# A nanobody against an HMA domain

The nanobody covered one face of a helix in the HMA domain-containing protein of Parolsenella catena, together with the end of another helix and the loop that follows it.

Target: MPARDPLGRRGGDCAAGANDNIEKGCIMNYTIKTQGIMCGHCEAKVESALLAVAGVTDAEADHETNVVTVEAEGVEPEQLKAAIEGASDTYKVLEVAAQ

Starting nanobody: EVQLQESGGGLVQAGGSLRLSCAASGRTDSIDAIGWFRQAPGKEREFVAEIWFIIDRTYYADSVKGRFTISRDNAKNTVYLQMNSLKPEDTAVYYCAADLPGYPGYNYWGQGTQVTVSS

Modelled complex:
Amino acid sequence: MPARDPLGRRGGDCAAGANDNIEKGCIMNYTIKTQGIMCGHCEAKVESALLAVAGVTDAEADHETNVVTVEAEGVEPEQLKAAIEGASDTYKVLEVAAQ
Amino acid sequence: EVQLQESGGGLVQAGGSLRLSCAASGRTDSIDAIGWFRQAPGKEREFVAEIWFIIDRTYYADSVKGRFTISRDNAKNTVYLQMNSLKPEDTAVYYCAADLPGYPGYNYWGQGTQVTVSS
Repeated sequence: MPARDPLGRRGGDCAAGANDNIEKGCIMNYTIKTQGIMCGHCEAKVESALLAVAGVTDAEADHETNVVTVEAEGVEPEQLKAAIEGASDTYKVLEVAAQ
Repeated sequence: EVQLQESGGGLVQAGGSLRLSCAASGRTDSIDAIGWFRQAPGKEREFVAEIWFIIDRTYYADSVKGRFTISRDNAKNTVYLQMNSLKPEDTAVYYCAADLPGYPGYNYWGQGTQVTVSS
């Protein structure tokens, strides 16, 4: 298949071919604005919580900007918010944006 | 509830090595990370090293980088701190601590083990 089929593209709109028992992923990239991530320990705690969610393949948190970036397959924005806020009662998710 | 028990402390000459163990029991499947901290007399407790289980990453204080190594025994609920090239400045009570989701900072602490490095 060409490298530019819908499965290889970024953004919020992904081809829905996975329903046919074929193990195919729709990789989504999220940019998440947060509050309360204040140090390297907080970054690791948030990244660990996100990577525990099935389908998350990469997560990076930045305490200087409070921006978290996530690469995931088959994950709803609400699951990402729950993972971050569940890591500590001091973290808040302000916005989850698909890229 | 999580309980942590340190062991392996003792007296050692400068330049020597020790290996500390942190044995975890109780609800250990909830632990996200184990860290080591130390406190010398008259000083505040300071971070030494931590290991995060899911992301499989380790972090170290600058003062111990290259000399100390934190590791985990996957077959046991035990985290180790290998301390090499020890200096008198490393003399302290060493504590392990566990991070769990839902709360800021480290939530459970061991009772500590004394490490004394003689000149």

Residues were numbered sequentially along each chain, not by an antibody scheme. All structures and effects came from computed assessments of the interface, not from experiment.

The binder's CDR2 lay along the target helix running from H41 to A52, while its CDR3 reached from target H41 and K45 across to G86–T90. Each mutant was compared with the template, meaning the best design up to that point.

## CDR3 from the histidine to the target loop

Y106L replaced a binder tyrosine that rested against target H41. Under this change, interaction with the target was predicted to be disfavoured. Leucine still touched H41, and binder E50 now packed there too, but a branched aliphatic group probably suited the histidine's surroundings less well than a flat ring.

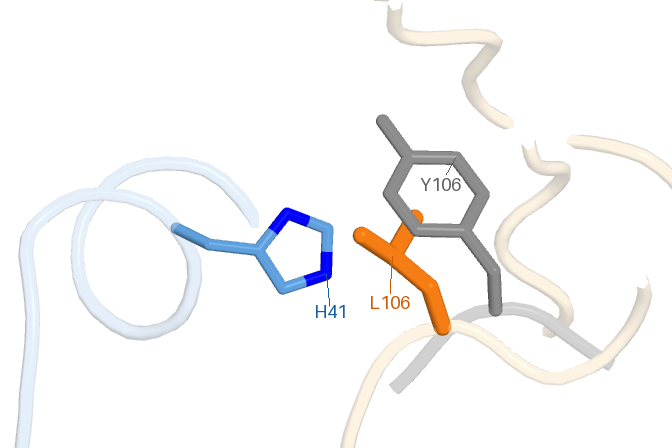
Y106L beside target H41, with the old side chain in gray, the new one in orange and target residues in blue. Dashes in these pictures mark polar contacts in a single prediction; only those that persist from model to model count as bonds in the text.

G102R put a long side chain on a binder glycine whose backbone hydrogen-bonded to the backbone of target G86, A87 and D89. The mutant was predicted to bind more loosely. Arginine packed against G86, but the bond to D89 disappeared. Glycine's small size and flexibility may have allowed the two backbones their close fit.

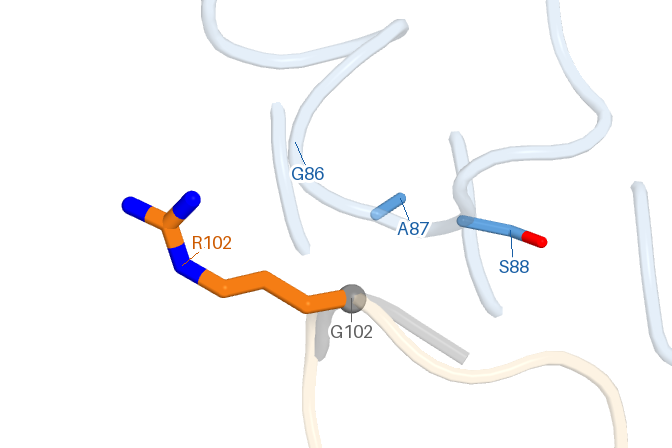
G102R with target G86, A87 and S88.

P101R changed the neighbouring proline, which only grazed target K45, G86 and A87. The modelled interface became weaker. Arginine made the same faint contacts, so these did not explain the result. Proline restricts the backbone and may have held CDR3 in shape.

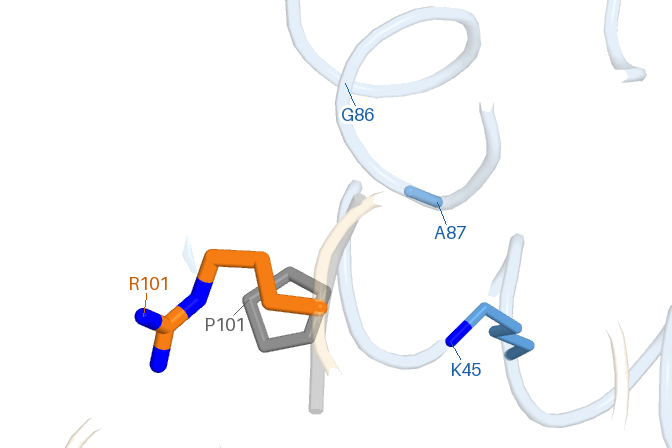
P101R with target K45, G86 and A87.

## CDR2 along the helix

R57W removed the binder arginine that formed a salt bridge with target E47. Interaction was predicted to be strongly disfavoured, and no reliable binding arrangement emerged. Tryptophan cannot offer the glutamate a positive charge, and its rigid bulk may also have been hard to accommodate.

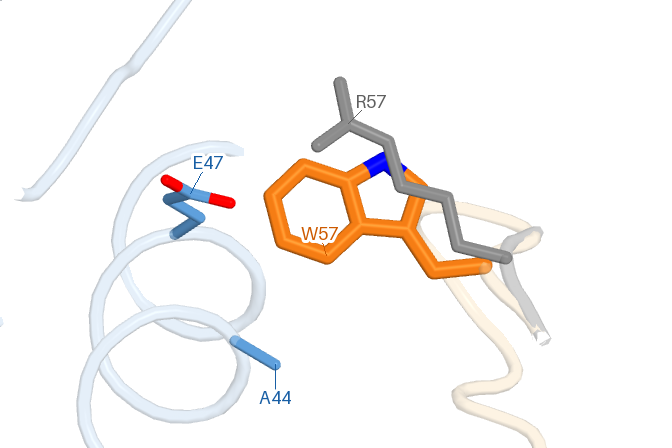
R57W laid onto the template's pose, with target A44 and E47.

W52H shrank a binder tryptophan that lay across target H41, A44, K45 and S48. The sequence containing it was predicted to bind far more loosely, and its position on the target was uncertain. A small, polar ring probably could not cover successive helical turns as the broad indole had.

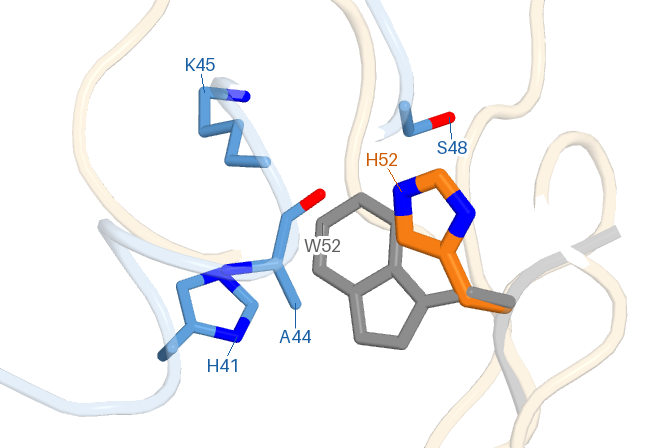
W52H laid onto the template's pose, with target H41, A44, K45 and S48.

## CDR3 around target H41 and K45

Y106T returned to the binder tyrosine against target H41. The computed interface became much weaker, with no dependable placement of the nanobody. Tyrosine, leucine and threonine thus ranked in order of size, suggesting that this position needed a large, preferably aromatic surface.

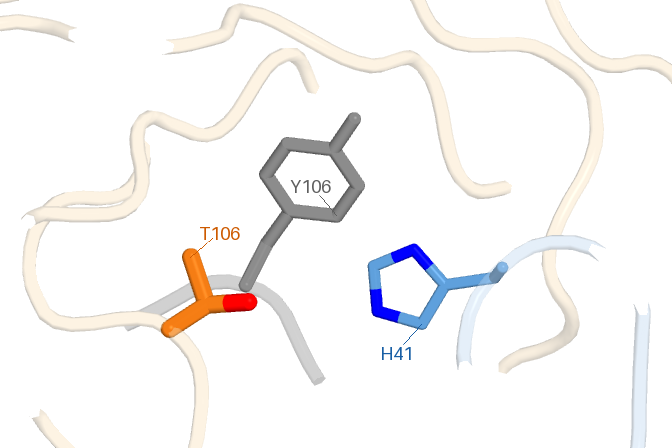
Y106T beside target H41.

Y103F removed the hydroxyl from a binder tyrosine whose backbone hydrogen-bonded to target K45. Predicted interaction was essentially unaffected, and the template kept its tyrosine. Phenylalanine preserved the backbone bond, so the hydroxyl apparently contributed little.

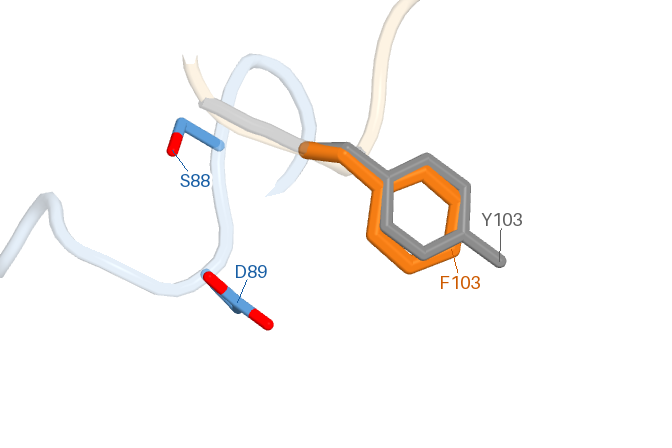
Y103F with target S88 and D89.

G105I added a hydrophobic side chain to a binder glycine that scarcely reached target H41 and K45. This mutant was predicted to bind more tightly and became the template. Isoleucine packed against both residues, probably filling space beside the histidine ring and the lysine's hydrocarbon stem.

The surrounding contacts shifted as well. Binder framework residue F47 now met target H41, and binder Y103 gained a backbone hydrogen bond to target S88. Binder W52 and D99 lost their contacts with H41, including the hydrogen bond from D99.

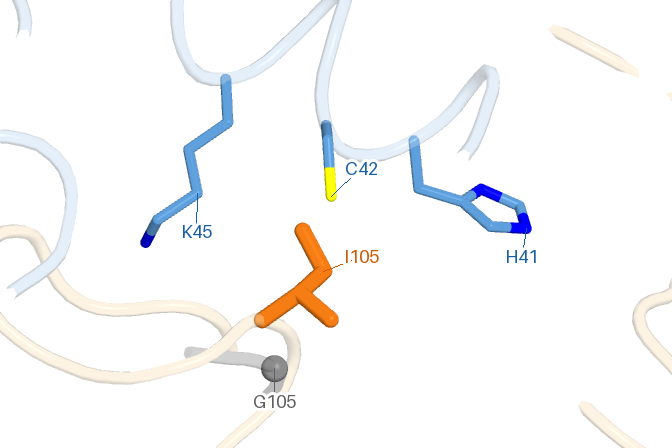
G105I with target H41, C42 and K45.

## CDR2 from target H41 to L51

E50P replaced the binder glutamate that hydrogen-bonded to target H41. Under this change, the modelled interface became far weaker, and the complex could not be placed with confidence. Proline has no side-chain group to make that bond, and it may also have distorted the strand leading into CDR2.

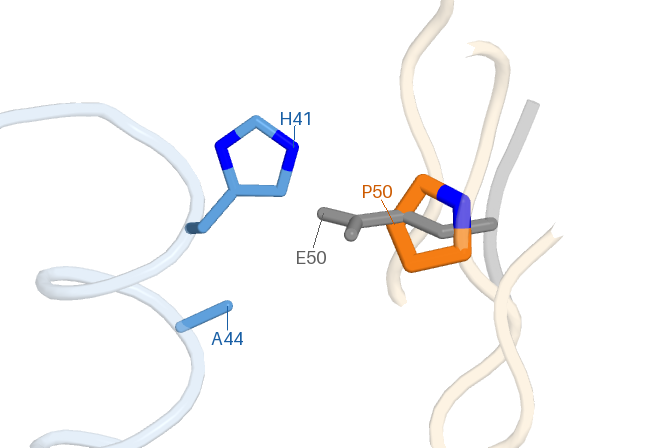
E50P with target H41 and A44.

W52F exchanged the binder tryptophan, which in this template packed against target A44 and K45, for a smaller aromatic residue. Interaction was predicted to be heavily disfavoured. Phenylalanine kept both contacts and also reached H41, so the contacts alone did not account for the loss. The size or shape of the indole seemed to matter beyond its aromatic character.

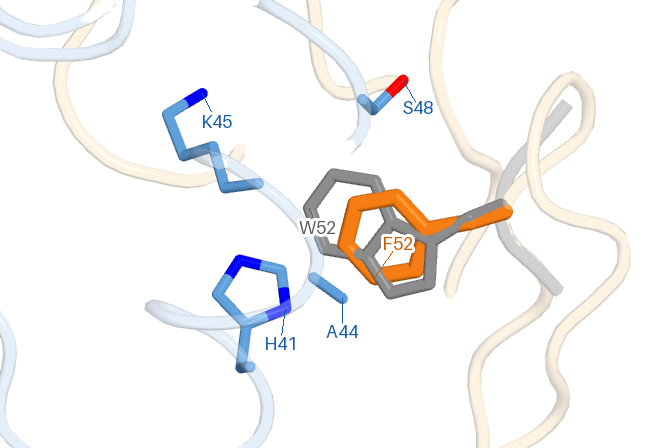
W52F with target H41, A44, K45 and S48.

I55L moved the branch point of a binder side chain that sat on target S48 and L51. The sequence containing it was predicted to bind more tightly, and it became the template. Leucine kept S48 but traded L51 for A44 and E47, while binder Y59 lost its contact with A44. Since the two isomers have the same size and similar hydrophobicity, a better fit to the helix was the likely reason.

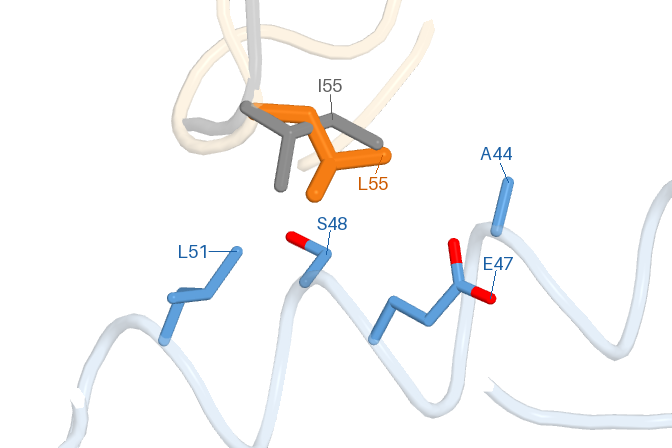
I55L with target A44, E47, S48 and L51.

W52Q put a flexible amide in place of the binder tryptophan, now lying on target A44, K45 and S48. The computed interface became much weaker, and no trustworthy arrangement was found. Glutamine presumably lacked the wide, rigid face needed to cover this patch.

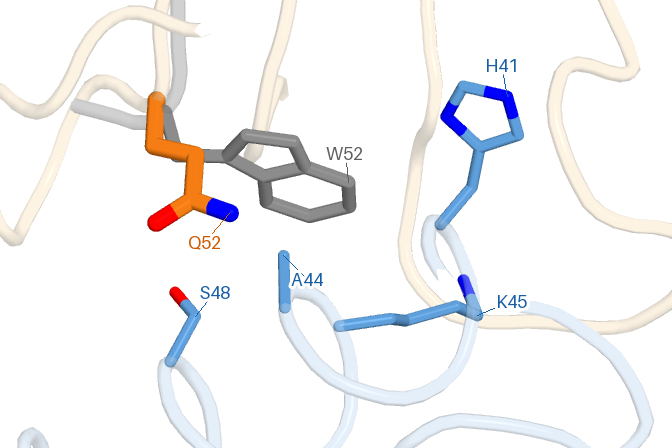
W52Q laid onto the template's pose, with target H41, A44, K45 and S48.

## The CDR3 tip and the middle of the helix

Y103E introduced a negative charge at the binder tyrosine whose backbone now bonded to target K45 and S88. Interaction was predicted to be disfavoured. The K45 bond survived, but the S88 bond was lost, as was a contact between binder I105 and target C42. Glutamate formed no salt bridge with the nearby lysine, and losing the ring may have unsettled the loop.

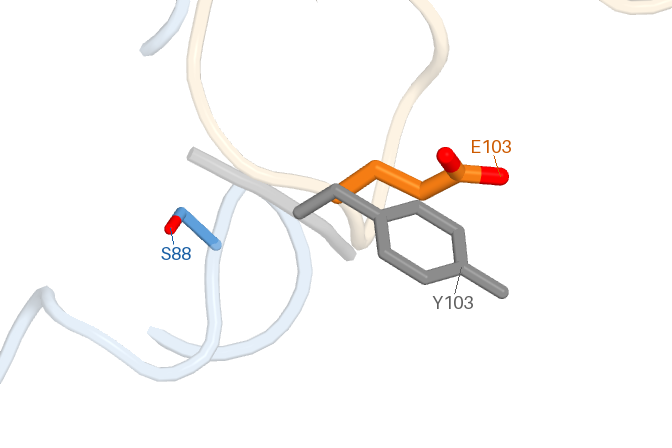
Y103E beside target S88.

W52L tested an aliphatic residue in place of the binder tryptophan on target A44, K45 and S48. The mutant was predicted to bind far more loosely, with its placement left in doubt. Polar, aromatic and aliphatic replacements had now all fallen well short. All were smaller than tryptophan, which pointed to a need for the full indole surface.

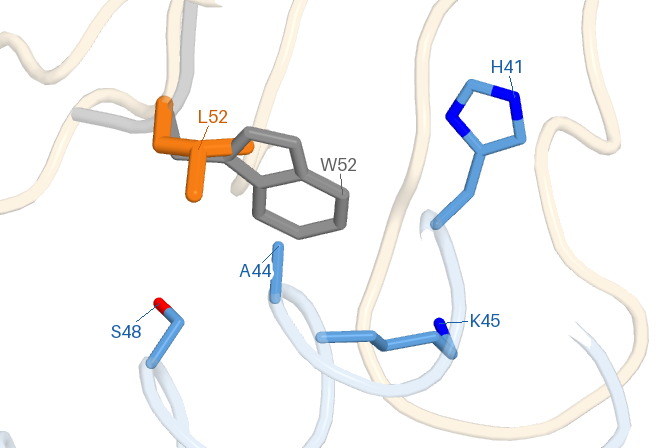
W52L laid onto the template's pose, with target H41, A44, K45 and S48.

P101L replaced the binder proline at the fringe of target K45, G86 and A87. The modelled interface became weaker. Leucine, like arginine before it, only brushed those residues. Similar results from such different side chains supported the idea that proline served the loop's conformation.

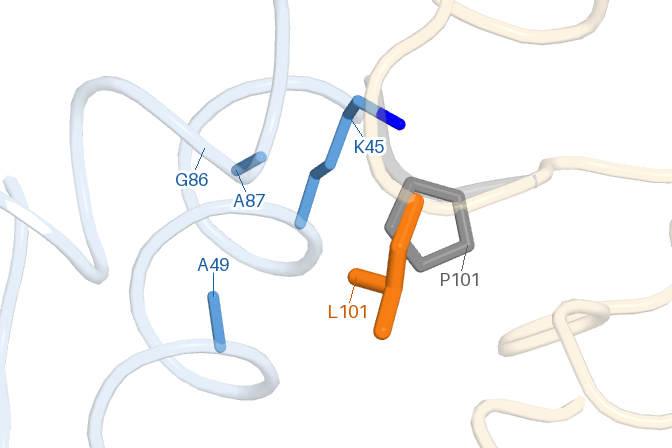
P101L with target K45, A49, G86 and A87.

Y103L made binder position 103 aliphatic, where the tyrosine's backbone bonded to target K45 and S88. Under this change, interaction was predicted to be disfavoured. Both bonds remained and binder Y59 regained target A44, so the contacts gave no clear explanation. Phenylalanine had been tolerated whereas glutamate and leucine had not, suggesting that the aromatic ring was the useful feature.

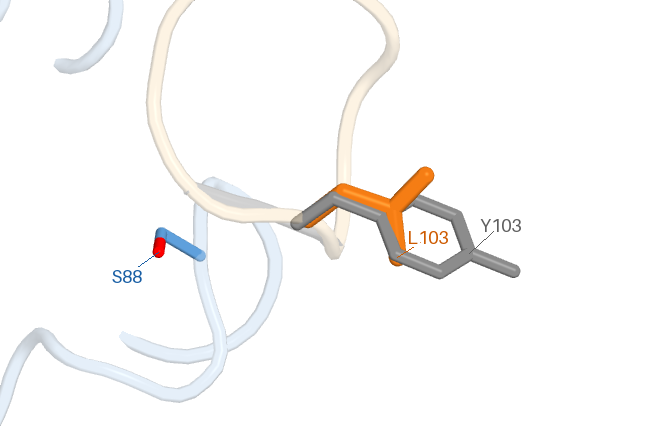
Y103L beside target S88.

L100V shortened a binder leucine that engaged target K45 through a backbone hydrogen bond. The sequence containing it was predicted to bind more tightly and was carried forward as the template. Valine kept that bond and added no contact. Any benefit was probably indirect, perhaps because a β-branched side chain steadied the CDR3 backbone.

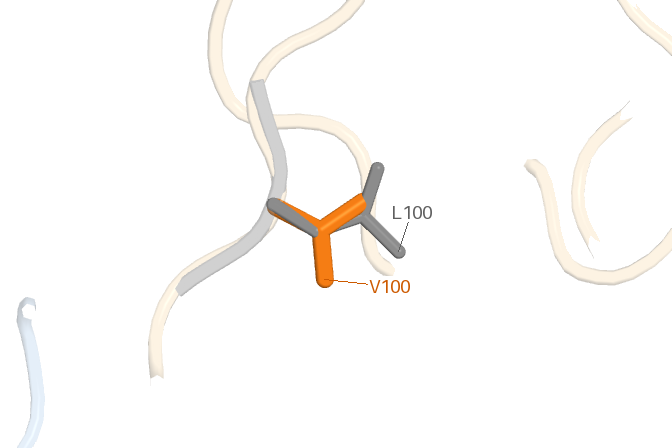
L100V, with no target residue close enough to be drawn.

G102P constrained the binder glycine, whose backbone in this template bonded to that of target G86 and A87. The computed interface became weaker. Proline packed against target S88 and D89 and made a backbone bond to D89, while binder P101 gained a contact with A87. However, the bonds to G86 and A87 vanished, along with those from binder V100 to target K45 and binder Y103 to target S88. Proline has no backbone NH to donate, and, like arginine, it probably disturbed a close fit that glycine allowed.

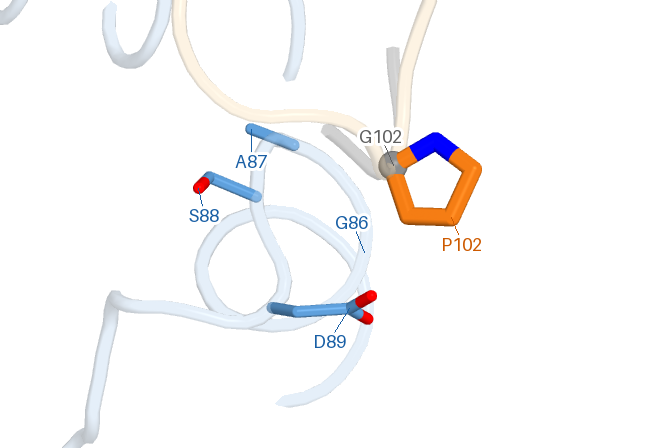
G102P with target G86, A87, S88 and D89.

## The whole interface

The best design combined G105I, I55L and L100V. It was predicted to bind far better than the starting nanobody, and its interface was modelled with confidence.

Final nanobody: EVQLQESGGGLVQAGGSLRLSCAASGRTDSIDAIGWFRQAPGKEREFVAEIWFILDRTYYADSVKGRFTISRDNAKNTVYLQMNSLKPEDTAVYYCAADVPGYPIYNYWGQGTQVTVSS

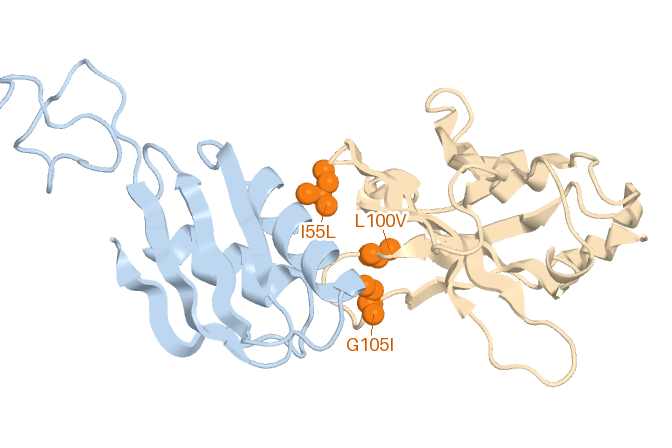
The final complex, with the target in pale blue, the binder in pale orange and the side chains that differ from the start as orange spheres.

Along the target helix, the predictions favoured broad packing flanked by polar partners. Binder W52 covered target A44, K45 and S48, and every smaller replacement was costly. Leucine was preferred to isoleucine at binder position 55, and isoleucine to glycine at 105, where it met target H41, C42 and K45. Binder E50 hydrogen-bonded to target H41, and binder R57 paired with target E47. Binder D99 formed a salt bridge with target K45, although it was never varied.

In CDR3, the predictions favoured residues that appeared to support backbone hydrogen bonds to target K45 and G86–S88: valine at 100, proline at 101, glycine at 102 and an aromatic ring at 103. They also preferred tyrosine at 106. The changes to avoid were shrinking binder W52 or Y106, removing the polar partners of target H41 and E47, and giving up the proline, glycine or aromatic ring at the CDR3 tip, even in exchange for new contacts.